# Editing a nanobody against a DUF5606 protein

The target is a DUF5606 domain-containing protein from Flavobacteriia.

Target sequence: MGLEKIVAISGKPGLYEIITQTKGGLIVQSLIDKKRLPINAMHNVSVLNDIAIYTYDDEIPLREVFKSINKKDGDIINHKENNATLLSFFGEVLPDFDEERVYPSNIKKVIQWYHILANANFDFSSVGENNEEEE

Starting nanobody, numbered sequentially along the chain: QVQLVESGGGLVQPGGSLRLSCAASGFTLRHYVVNWYRQVPGQGLEWVTSIQRLGTTFYADSVKGRFTVSRDNPKSTVSLQMNSLKPEDTGVYYCMAADSINLDYYHWGQGTQVTVSS

This is the structural model for those sequences.
């Protein structure tokens, strides 16, 4: 399961795997409860593999942030922690994140997504590797 | 002061091509998912295509193979190449940019008219 098929959907909590494209949209499966549902074409969809986090100098792909969280010693904080705790944790994971453009609400989402992926047994160690060999 | 502006619409014969552009002003599109929608006469708003920050695309079946969406992040623009146009493609085309993490933060363009006249 790769991040290229994992999406966030506007107005819907959690993360979803794209199963297929239909005439009017997508069929997706929740990573939380495994239920499949149709997504109308009007919903906004964000592919996690394409998301990046602002740093002071540039940006870093979200997949690399997830790898850093996964390698961190100790328990990973809950996304419901207060803003100061969220900011402090994220500064340990990504010391150069741009505090003027990355808000606590963004960090909350990233941490929430991490836990959803971890609970679905996502393999963070293989994310971001290039598979350019063959089709 | 934040705006999305579509351009490139016009009148074209069936089978023709148009290239639409969507440009951000007062912000950059770099971390936004961009969608194209169209308002077809007598029908509701119809999703056409979306493009992610790194170029992953999705297309409605009705336009797949005929339309190509692309983006130029340094210029904060998205383009929609529309080939093999049909009368059914007539409508007002809107771009919409949503933040890639907080999808409920979005901006709509004002629309550009595309008319495919048989």
């Amino acid at each position: 399961m790769g991040l290229e098929k994992i999406v966030a959907i506007s107005g819907k909590p959690g993360l979803y795997e794209i199963i297929t494209q239909t005439k009017g949209g997508l069929i997706v499966q929740s990573l939380i409860d495994k239920k499949r549902l149709p997504i109308n074409a009007m919903h906004n969809v964000s592919v996690l593999n394409d998301i990046a986090i602002y740093t002071y100098d540039d940006e870093i792909p979200l997949r690399e942030v997830f790898k850093s969280i996964n390698k961190k010693d100790g328990d990973i904080i809950n996304h419901k922690e207060n803003n100061a705790t969220l900011l402090s944790f994220f500064g340990e994971v990504l010391p150069d994140f741009d505090e003027e453009r990355v808000y606590p609400s963004n960090i909350k989402k990233v941490i929430q997504w991490y836990h959803i992926l971890a609970n679905a047994n996502f393999d963070f160690s293989s994310v971001g590797e290039n598979n350019e060999e063959e089709e | 002061q934040v705006q999305l502006v579509e351009s490139g619409g016009g009148l074209v014969q069936p089978g023709g091509s148009l290239r639409l552009s969507c440009a951000a002003s007062g912000f950059t599109l770099r971390h936004y998912v961009v969608n194209w929608y169209r308002q077809v006469p007598g029908q509701g708003l119809e999703w056409v295509t979306s493009i992610q920050r790194l170029g992953t695309t999705f297309y409605a079946d009705s336009v797949k193979g005929r339309f190509t969406v692309s983006r130029d992040n340094p210029k904060s623009t998205v383009s929609l190449q529309m080939n093999s146009l049909k009368p059914e493609d007539t409508g007002v085309y809107y771009c919409m940019a949503a933040d890639s993490i907080n999808l409920d933060y979005y901006h709509w363009g004002q629309g550009t008219q595309v008319t495919v006249s048989s």

All structures and outcomes here are computed predictions, plausible but untested by experiment.

## The three CDRs

The first candidate combined R30H in CDR1 with L103F and D104I in CDR3, and was predicted to bind far more weakly than the starting design, which remained the reference. Binder R30 had formed salt bridges with target D58 and E59, whereas histidine only grazed E59. Binder F103 lost the leucine's contacts with target A8 and I9, and position 104 hardly engaged either way. The lost charge pairing and poorer packing probably both mattered.

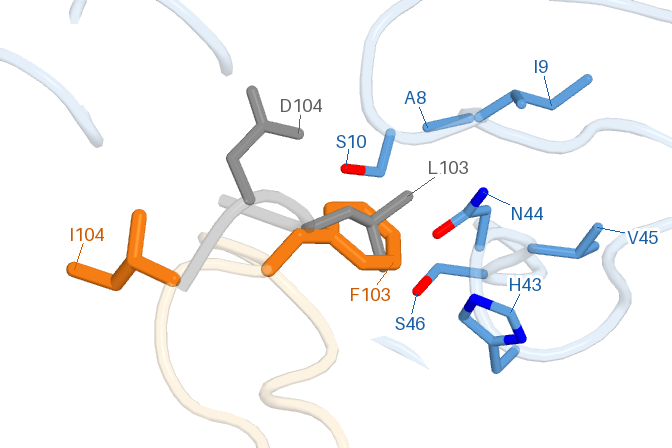
L103F and D104I near target A8, I9, S10 and N44, with old side chains gray, new ones orange and target residues blue. Throughout, dashed lines are the polar contacts of just the one model drawn; the text counts only contacts that most of the models share.

Changing CDR2 with L54H, F58Y and Y59W also gave a much poorer predicted binder. Binder L54 had rested against target D50 and binder F58 against target V47, while binder Y59 had no lasting partner. The candidate could not be placed reliably, so it is only a guess that more polar side chains at 54 and 58 spoiled the packing.

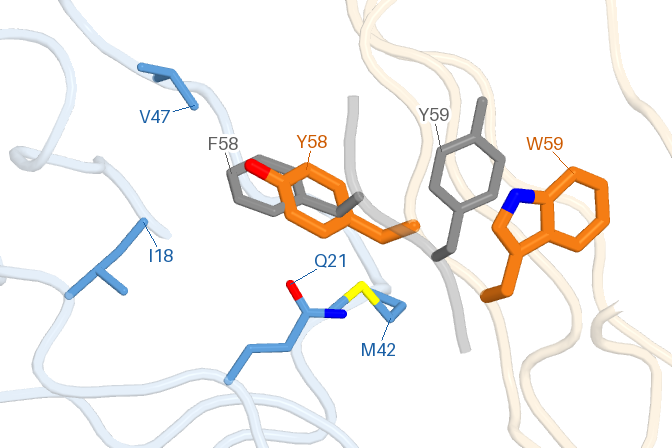
F58Y and Y59W with target I18, Q21, M42 and V47.

L54H, joined this time by S100Y and N102D in CDR3, was expected to hurt badly. In the reference, binder S100 made a backbone hydrogen bond to target S46, and binder N102 bonded to target S105. Added bulk or charge could have disturbed this loop, but no trustworthy complex emerged to show it.

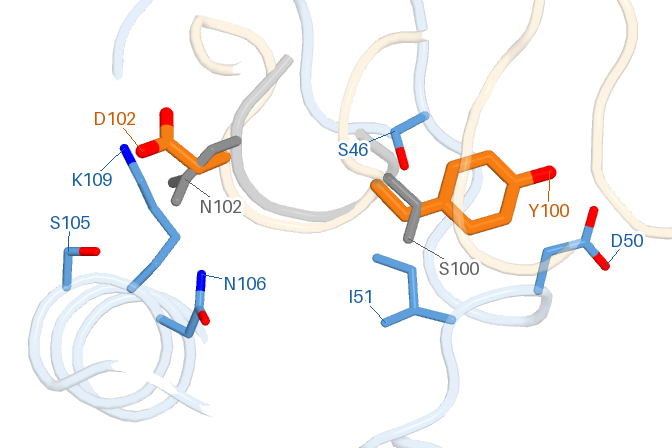
S100Y and N102D with target S46, I51, S105 and N106.

## Around target D50 and Y54

L54F alone was predicted to boost binding and became the reference. Where leucine had met only target D50, this CDR2 phenylalanine also lay against target A52 and P61, and binder F54 and G55 both gained backbone hydrogen bonds to D50. The broader ring seems to have seated the loop better, outweighing some packing lost by binder Q52 and R53.

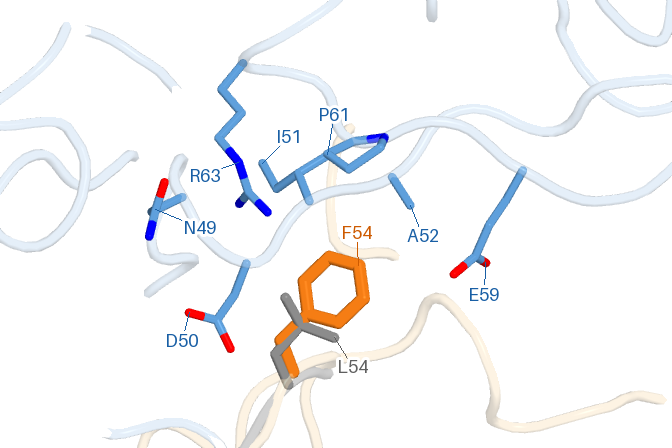
L54F among target D50, A52, E59 and P61.

With H31E in CDR1, predicted binding was essentially unchanged, and the reference stood. Histidine had contacted target A52, I53 and Y54, hydrogen bonding to the A52 backbone and to target E59. Glutamate engaged only target Y54, through packing and a hydrogen bond, while binder R53 regained contact with target A52. Apparently the trade was about even.

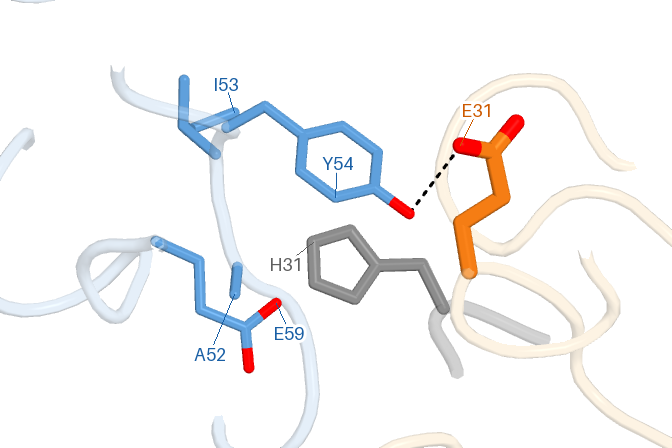
H31E beside target A52, I53, Y54 and E59.

## CDR3 and target N44 to S46

The modelled interface deteriorated sharply with R53I and G55L in CDR2 plus A98Y in CDR3. Isoleucine could not replace binder R53's salt bridge to target E59. The other edits added bulk at binder G55, whose backbone bonded to target D50, and at binder A98, which just reached target N44. Crowding is plausible, but the candidate's placement was too uncertain to confirm it.

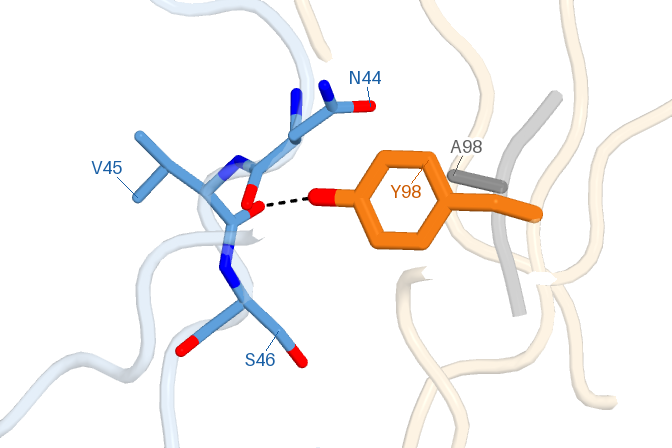
A98Y beside target N44, V45 and S46.

V33L in CDR1, with L103P and D104M, was predicted to diminish binding greatly. Binder V33 had touched target S46, binder L103 had covered target A8, I9, S10 and S46, and binder D104 had hydrogen bonded to S10. No dependable binding mode remained. Proline, which restricts the backbone and lacks leucine's reach, is one suspect.

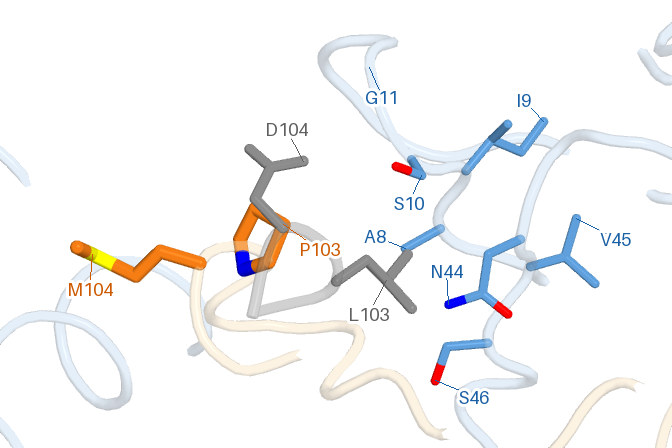
L103P and D104M laid onto the earlier design's pose, near target A8, I9, S10 and S46.

The single edit S100I made a far poorer predicted binder. Serine had supplied a backbone hydrogen bond to target S46, and with isoleucine the nanobody found no convincing position. Isoleucine has the same backbone groups, so its branched side chain probably either did not fit or distorted the loop.

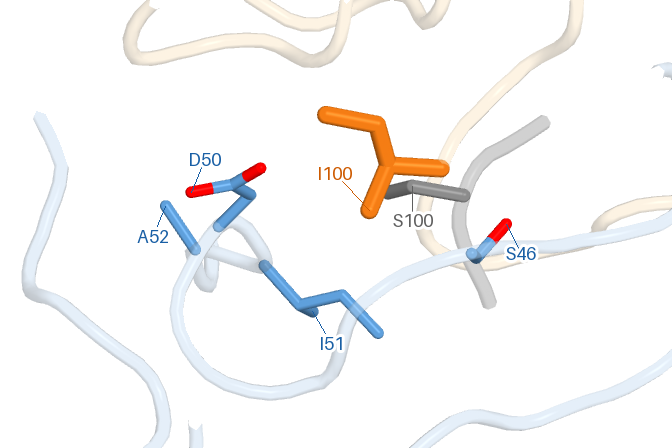
S100I with target S46, D50, I51 and A52.

## From target I18 across to E59

Together, R30M, F54Y and F58W were expected to hurt, though less severely. Binder W58 reached target I18 and V45 as well as V47, but methionine forfeited the salt bridges to target D58 and E59. Binder Y54 hydrogen bonded to E59 while leaving target A52 and P61, and the backbone bonds from binder 54 and 55 to target D50 disappeared. The gains apparently fell short of the losses.

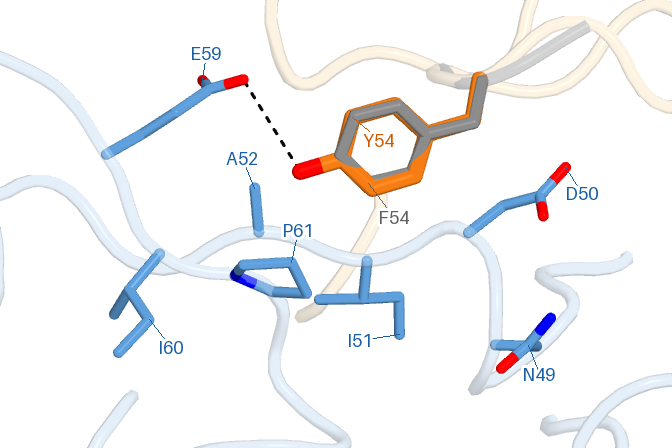
F54Y near target D50, A52, E59 and P61.

The candidate carrying H31E, F58L and A98L was predicted to bind far more tightly and became the reference. Binder E31 again engaged target Y54 and now also formed a salt bridge with target R101. Binder L58 exchanged target V47 for I18, and binder L98 settled against target N44, which alanine had scarcely reached.

The nanobody also shifted, bringing its framework residues Y37, W47 and A60 against target A41, G25 and G24 respectively, while giving up a few contacts, including binder V33's with target S46. Since H31E alone had been neutral, the gain presumably needed one or both leucines, perhaps because the shift brought the glutamate within reach of R101.

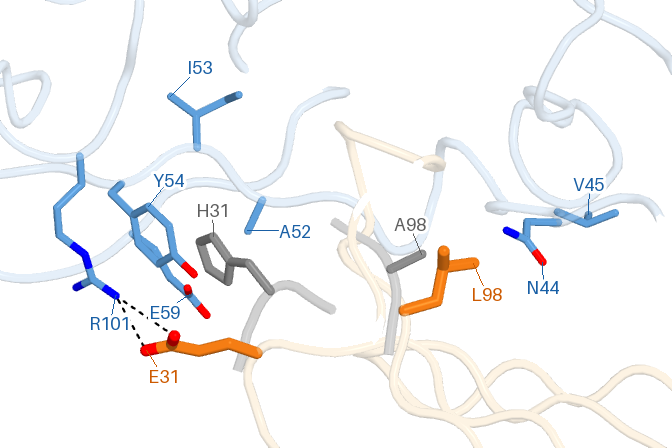
H31E and A98L with target N44, Y54, E59 and R101.

F54Y, Y59L and L103T were predicted to diminish binding substantially. This time binder Y54 kept the phenylalanine's contacts and added a hydrogen bond to target E59, and binder position 59 had little contact to lose. Binder T103, however, held only target S10, abandoning A8, I9, N44 and S46. That loss is a likely contributor, though binder E31 also lost its salt bridge and binder L58 left target I18.

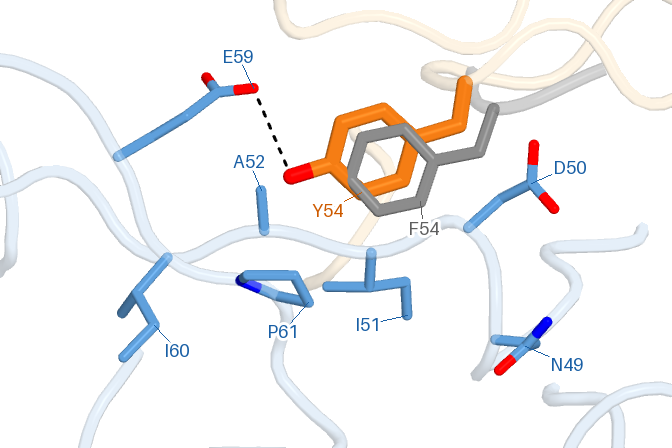
F54Y with target D50, A52, E59 and P61.

## Charged and polar contacts of the loops

A much poorer predicted binder resulted from R30K, E31K and T56E. Lysine preserved the charge at binder 30 but reversed it at 31, the partner of target R101. Glutamate replaced binder T56, which had hydrogen bonded to target D50 through both backbone and side chain. Repulsion at 31 and 56 is a reasonable inference, although there was no reliable complex to inspect.

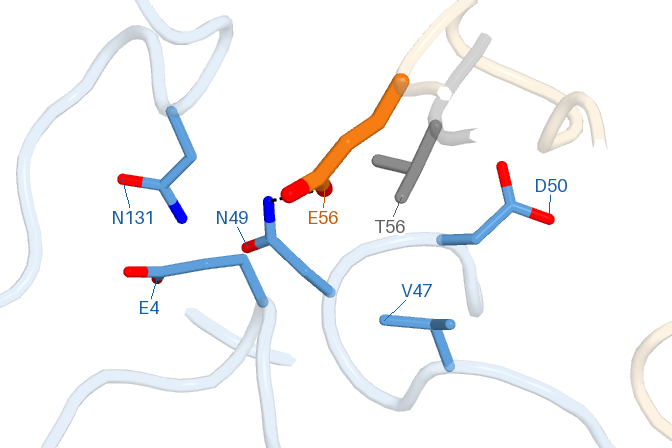
T56E near target V47, N49 and D50.

D104R by itself was expected to hurt greatly. The aspartate had only brushed target S10, and arginine found no stable partner, so direct contacts explain little. Neighbouring binder L103 lost its packing and backbone hydrogen bond with target N44, which bonded instead to binder Y37. The aspartate may help hold CDR3 in shape.

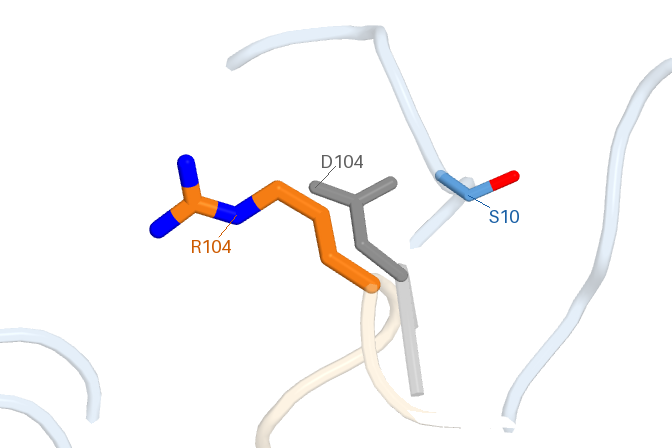
D104R beside target S10.

With E31I, Q52H and T56H, the nanobody was predicted to bind far more weakly. Isoleucine could not reproduce binder E31's polar bonds to target Y54 and R101. Binder Q52 had bonded to the backbone of target V47, and binder T56 to target D50. Histidine rings may not suit those geometries, but the complex was too uncertain to separate the effects.

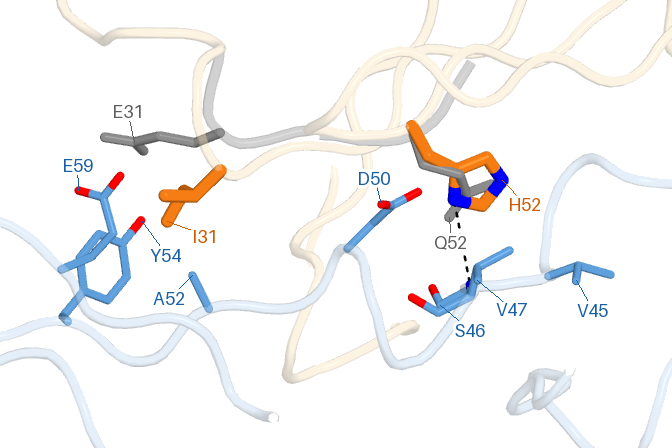
Q52H and E31I with target V47, D50, Y54 and E59.

R30P, G55M and the CDR3 edit Y106H made the modelled interface deteriorate markedly. Proline removed the salt bridge to target E59, binder M55 kept the backbone bond to target D50, and binder H106 lost a faint contact with target N44. In the framework, binder D61 came away from target Q21 and binder S62 from target K23. New contacts from binder Y37 and R53 apparently did not compensate.

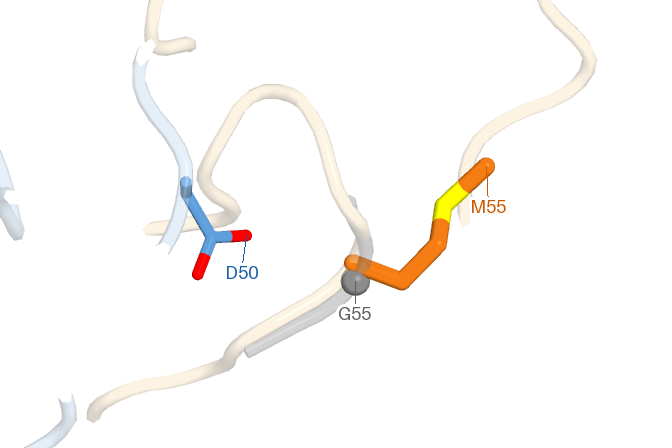
G55M beside target D50.

## The whole interface

The best design carried H31E, L54F, F58L and A98L. It was a far better predicted binder than the start, with a confidently modelled interface.

Final sequence: QVQLVESGGGLVQPGGSLRLSCAASGFTLREYVVNWYRQVPGQGLEWVTSIQRFGTTLYADSVKGRFTVSRDNPKSTVSLQMNSLKPEDTGVYYCMALDSINLDYYHWGQGTQVTVSS

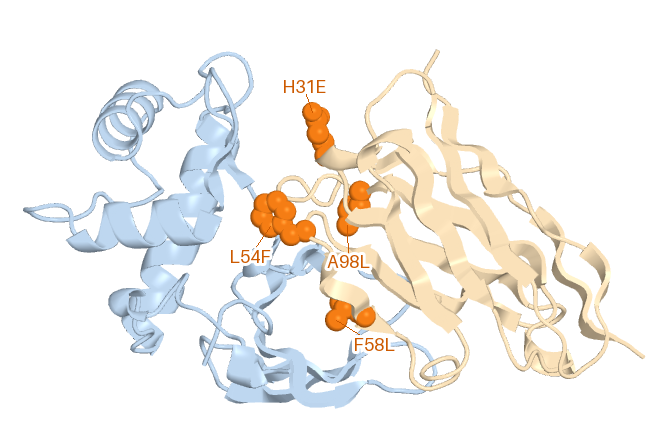
The final complex, with the target pale blue, the binder pale orange and side chains that differ from the start as orange spheres.

The predictions favor a CDR2 gathered around target D50, with phenylalanine at binder 54 covering target A52 and P61, and hydrogen bonds from binder Q52, G55 and T56. Nearby, they favor complementary charges: binder R30 and R53 for target E59, and binder E31 for target R101. That glutamate was part of a gain only alongside binder L58 and L98, which meet target I18 and N44 in a pose that sets the framework against target Q21 to G25.

In CDR3, they favor a small serine at 100 beside target S46, aspartate at 104, and aliphatic side chains at 101 and 103, the former against target I51, N106 and K109 and the latter across target A8 to S10. The clearest things to avoid, each tested alone, are isoleucine at binder 100 and arginine at 104. Replacing binder R30, T56 or L103, or putting histidine or tyrosine at 54, also looks unfavorable, though that evidence comes only from combined edits.